Mutating a nanobody against a luciferase domain-containing protein

The target was a luciferase domain-containing protein from Streptosporangiaceae, possibly a single domain of it.

Target sequence: MLSRWRPVRDDSNMAVRAHTSDRSTEGVANVAAQLVRWPDLALKRTRRGLGFRSGGREIVRMPGDHTAELLLTTAVIDRWARVLTDCRRVTPGRDAGWVTMTIEGKADADLFLSLVSVAIKVNQASR

Starting nanobody (VHH) sequence: QVQLQESGGGLVQSGGSLRLSCAASRNISYPFQMGWYRQAPGNQRELVASIFLDIAAIYVDSVKGRFTISRDIAENTVYLQMNSLNPEDTAVYYCKGDSITGLGFEDYWGKGTQVTVSS

The site lay mainly on two helical stretches of the target, where hydrophobic W80, V83 and V118 sat near positively charged R79. The starting nanobody met these helices with all three CDRs, and CDR2 also formed backbone hydrogen bonds with the target's N-terminal segment, M1 to V8.

All structures and outcomes here were computed, and none was confirmed by experiment. Each design was made by mutating the current lead, the best nanobody up to that point. Positions are numbered sequentially along each chain, not by an antibody scheme.

1. The first design changed I to V at position 51, in CDR2. It was predicted to bind far less tightly than the starting nanobody. I51 had rested against target V8, and valine, one carbon shorter, may have reached it less well. The variant could not be placed reliably, so this remained an inference.

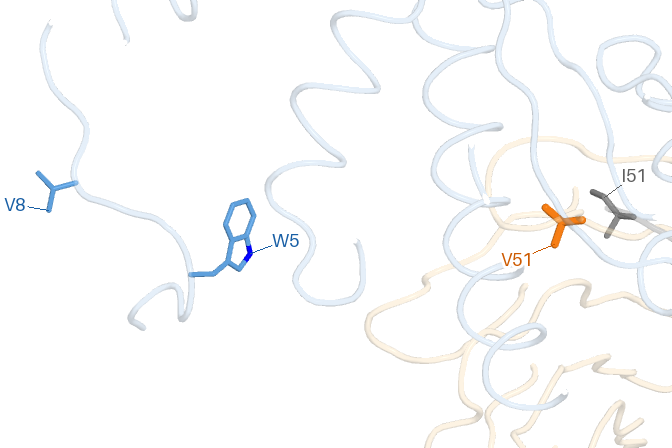
I to V at position 51, with the old side chain gray, the new one orange, and target W5 and V8 blue. Throughout, dashed lines are the polar contacts of just the one model drawn; a bond that most other predictions lack is treated as absent in the text.

2. D to S at position 98, in CDR3, was expected to weaken binding greatly. D98 had formed a salt bridge with target R79, which neutral serine cannot do. No dependable pose emerged, but the lost charge was a plausible cause.

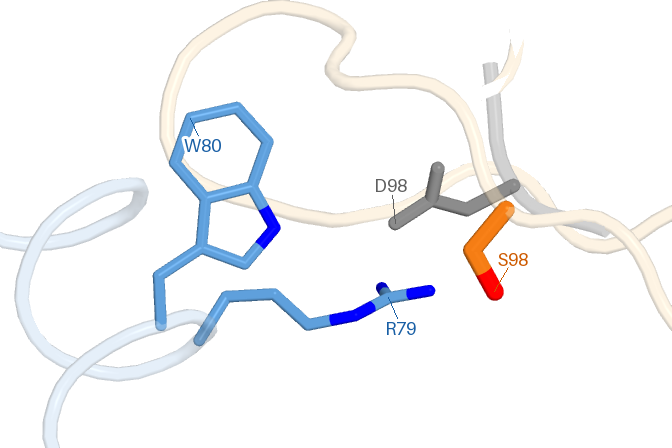
D to S at position 98, with the variant laid onto the earlier pose beside target R79 and W80.

3. This design combined F to L at position 52 in CDR2 with T to E at position 101 and L to G at position 103 in CDR3. The bottom line was much poorer predicted binding. F52 had touched target W5, W80 and V83, while the other two residues had no consistent contact. With the new pose uncertain, no single mutation could be blamed.

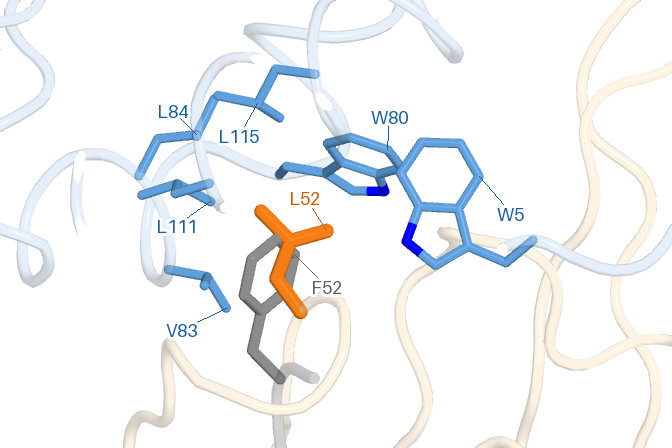
F to L at position 52, among target W5, W80, V83 and L84.

4. With F to I at position 52, the modelled complex was far weaker than that of the current lead. Isoleucine kept the position hydrophobic, but its smaller, beta-branched shape may have fitted poorly where the ring had met target W5, W80 and V83. There was no reliable pose to check this against.

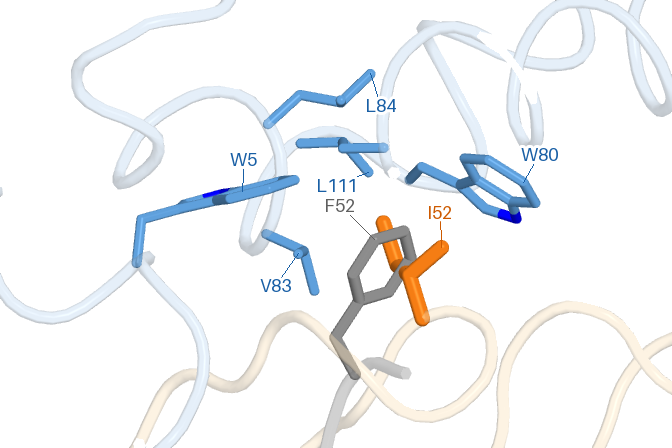
F to I at position 52, near target W5, W80, V83 and L84.

5. Q to Y at position 33, in CDR1, was expected to reduce binding sharply. Q33 had leaned on target W5, and the variant found no convincing placement. The bulkier ring may have been hard to accommodate among the neighbors it had in this design.

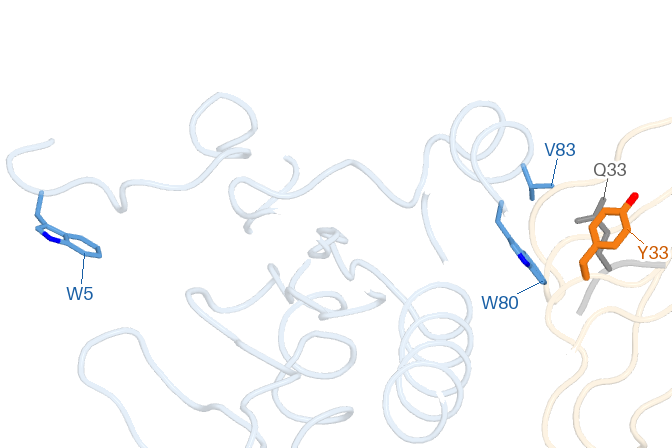
Q to Y at position 33, beside target W5, W80 and V83.

6. Next came F to P at position 32 in CDR1, A to L at position 56 in CDR2, and D to E at position 98. The net prediction was poorer binding, so the starting nanobody remained the current lead. In a shifted pose, P32 lost the phenylalanine's contacts with target W80, S114 and V118, and several contacts with the target's N-terminal segment disappeared. L56 reached target C87, which alanine had only grazed, and E98 kept the R79 salt bridge while hydrogen bonding to W80. The lost packing may have outweighed these gains.

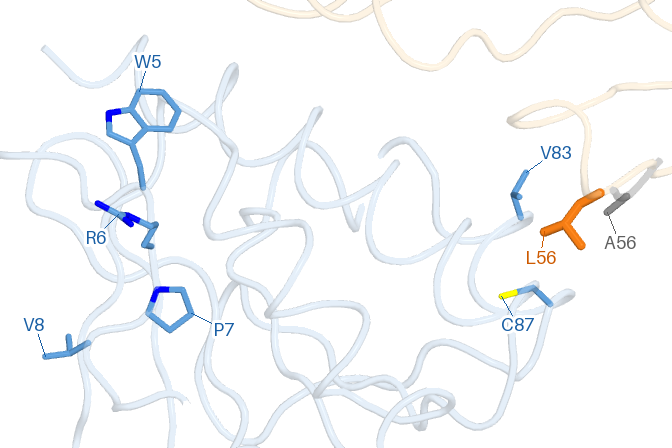
A to L at position 56, with target W5 to V8, V83 and C87.

7. The variant with A to Y at position 56 was predicted to bind far less tightly than the current lead. Alanine had brushed target W5 to V8, V83 and C87. A large, rigid ring may have crowded that space, although the variant's placement was uncertain.

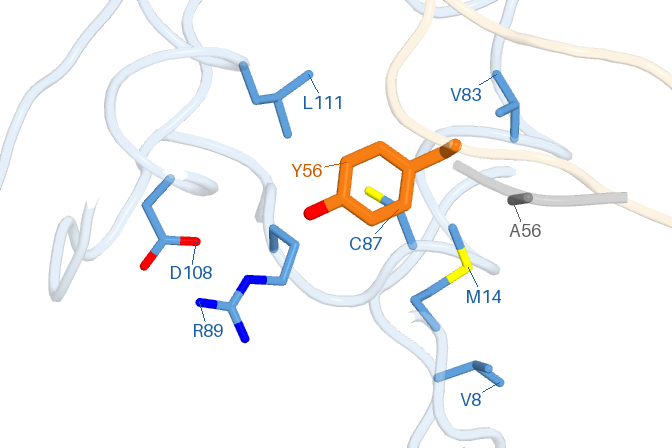
A to Y at position 56, among target V8, V83, C87 and L111.

8. F to S at position 32 was expected to weaken binding severely. The ring had lain against target W80, S114 and V118. No trustworthy pose was obtained, but small, polar serine probably could not cover this largely hydrophobic patch.

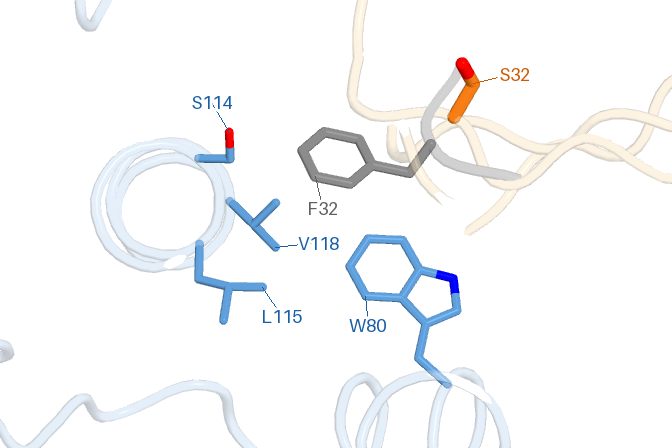
F to S at position 32, with target W80, S114, L115 and V118.

9. For I to F at position 51, the bottom line was much poorer computed binding. The pose was too uncertain to show what became of the contact with target V8. Since both a smaller and a larger residue had fared badly, isoleucine's shape seemed to matter, either for that contact or for supporting CDR2.

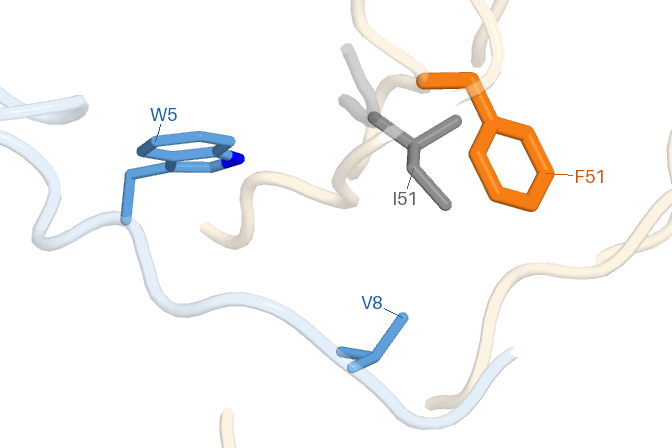
I to F at position 51, next to target W5 and V8.

10. This design joined Q to Y at position 33, F to L at position 52 and A to L at position 56. It was predicted to bind more tightly and became the current lead, carrying all three mutations forward. The pose shifted toward the helices. Y33 met target W80 and V83 in place of W5, L52 kept W80 and V83 while trading W5 for L84, and L56 settled against L84 and L111. Nanobody L53 gained target S114 and L115, F32 exchanged S114 for K121, and nanobody L47 and S50 let go of the N-terminal segment. Each mutation had already appeared in a less favorable design, which suggested that they worked together, perhaps because a smaller residue at 52 made room for tyrosine at 33.

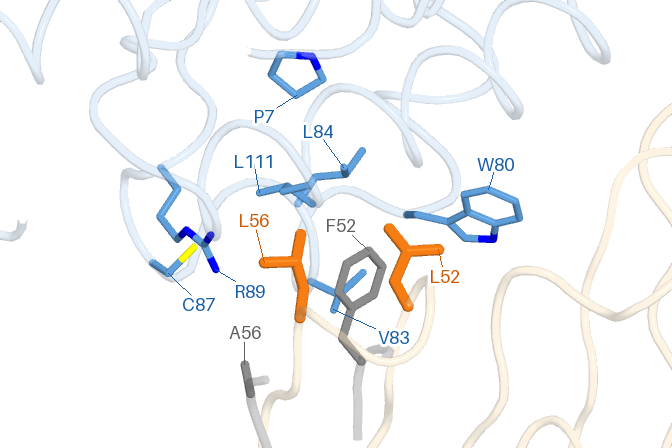
F to L at position 52 and A to L at position 56, with target W80, V83, L84 and L111.

11. D to E at position 98, this time alone, was expected to improve binding, and it joined the current lead. Both acids formed a salt bridge with target R79 and a hydrogen bond with W80. Glutamate packed less against W80, and nanobody K96 came near the like charge of R79, so the contacts did not explain the gain. The extra methylene may have allowed better geometry for the polar bonds.

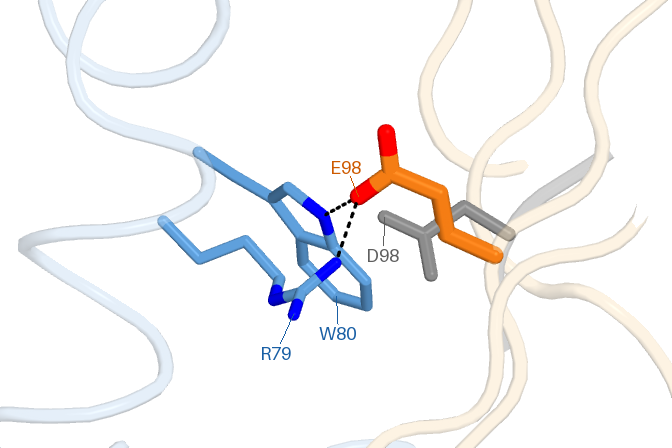
D to E at position 98, beside target R79 and W80.

12. I to S at position 58 in CDR2 came with T to E at position 101 and G to R at position 102 in CDR3. On balance, predicted binding was about the same, and the current lead was retained. S58 kept isoleucine's contacts with target R82, V83 and D86 and added hydrogen bonds to the two charged residues. Positions 101 and 102 only skimmed target A125, before and after. The mutations may each have been neutral or may have offset one another.

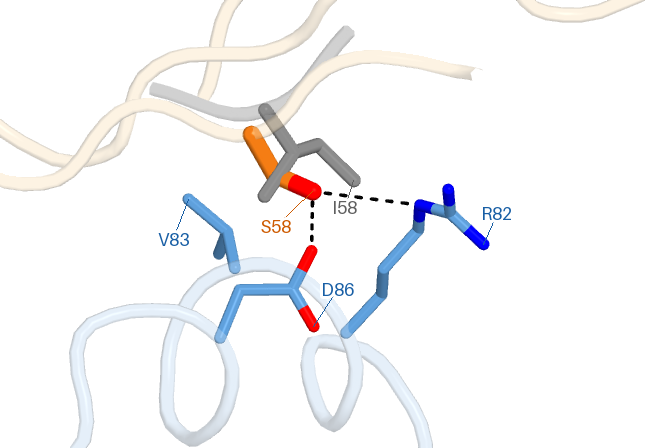
I to S at position 58, with target R82, V83 and D86.

13. The variant with L to G at position 103 was predicted to bind about as tightly as the current lead and was not adopted. Neither residue made lasting contact with the target, which probably explained why the side chain was dispensable.

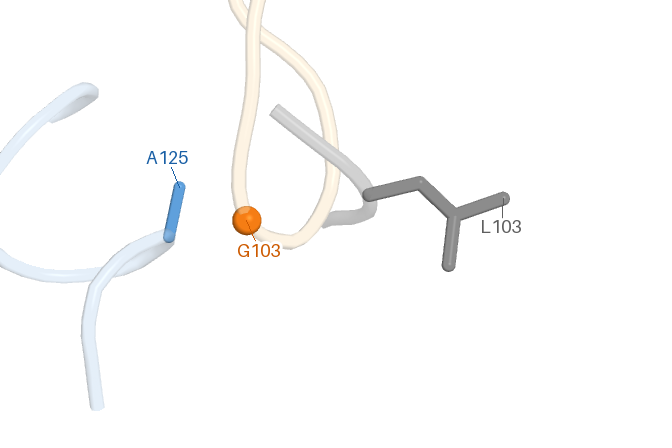
L to G at position 103, with the old nanobody laid onto the new pose near target A125.

14. L to V at position 52 was expected to weaken binding greatly. Valine still touched target W80 and V83 but fell short of L84. Nanobody L56 slipped from target L84 to V83, Y33 lost V83, and I100 lost W80. Leucine's reach therefore seemed to support the packing of a whole hydrophobic cluster.

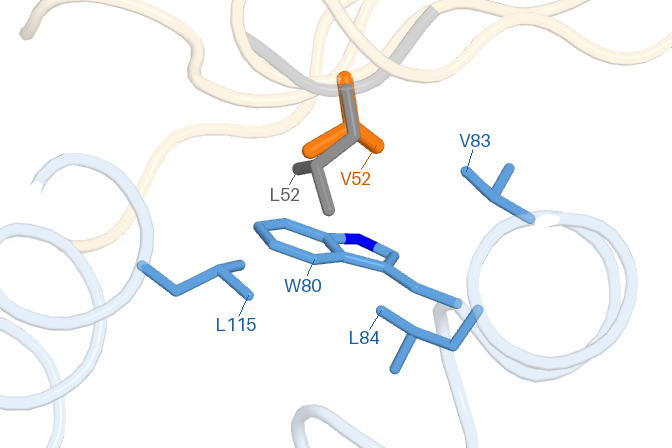
L to V at position 52, among target W80, V83, L84 and L115.

15. This design carried F to E at position 32, L to E at position 53 in CDR2, and L to F at position 56. The bottom line was far poorer predicted binding. In an altered pose, E32 formed a salt bridge with target K121 but lost V118, E53 exchanged L115 for V118, and F56 exchanged L84 for L115. Placing two acids on a hydrophobic surface may have cost more than the salt bridge returned, though the bulkier F56 could also have contributed.

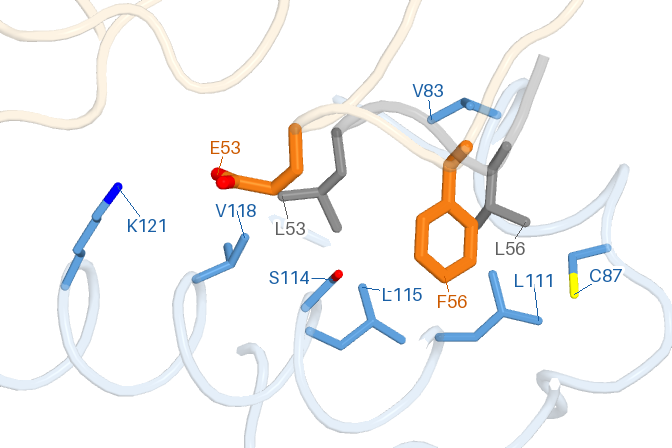
L to F at position 56 and L to E at position 53, with target C87, L111, S114, L115 and V118.

16. With F to K at position 32, the modelled complex was less tight than that of the current lead. Lysine kept contact with target W80 but lost V118 and K121, and nanobody Y33 parted from target V83. A flexible chain probably covered the patch less well than a ring, and its positive charge may have been repelled by K121.

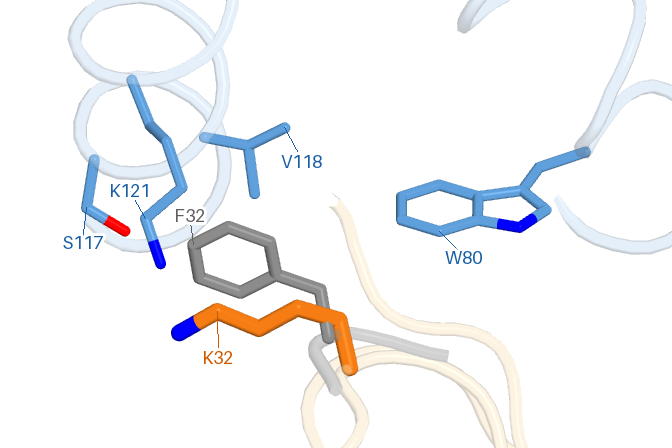
F to K at position 32, near target W80, S117, V118 and K121.

Design 11 was the best overall and was predicted to bind far better than the start, with a confidently modelled interface. It carried Q to Y at position 33, F to L at position 52, A to L at position 56 and D to E at position 98.

Final sequence: QVQLQESGGGLVQSGGSLRLSCAASRNISYPFYMGWYRQAPGNQRELVASILLDILAIYVDSVKGRFTISRDIAENTVYLQMNSLNPEDTAVYYCKGESITGLGFEDYWGKGTQVTVSS

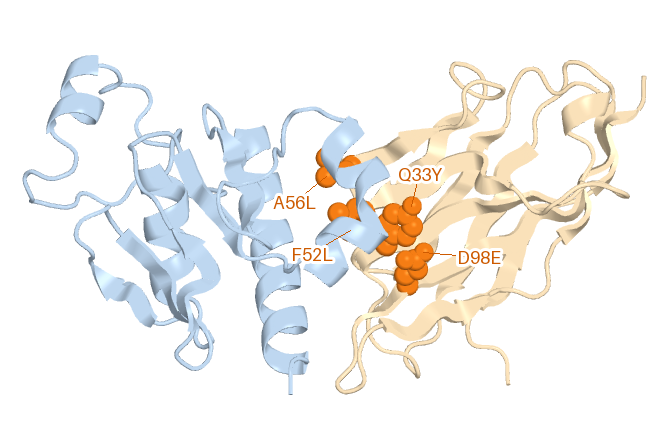
The whole final complex, with the target pale blue, the nanobody pale orange and the mutated side chains as orange spheres.

For this target, the predictions favored hydrophobic cover around W80 and the neighboring helical surface. On the nanobody, that meant aromatic F32, Y33 and F105 with aliphatic L52, L53, I55, L56 and I100, and the mutations at 33, 52 and 56 were favored as a set. Target R79 was paired with acids at 98, preferably glutamate, and at 107. Positions 55, 100, 105 and 107 were never varied, so their roles rested on modelled contacts alone, while 58 and 101 to 103 tolerated the changes made to the best design. The predictions argued against replacing the ring at 32, removing the charge at 98, putting a beta-branched residue at 52 or an aromatic one at 56, and, at least in the starting pose, changing I51.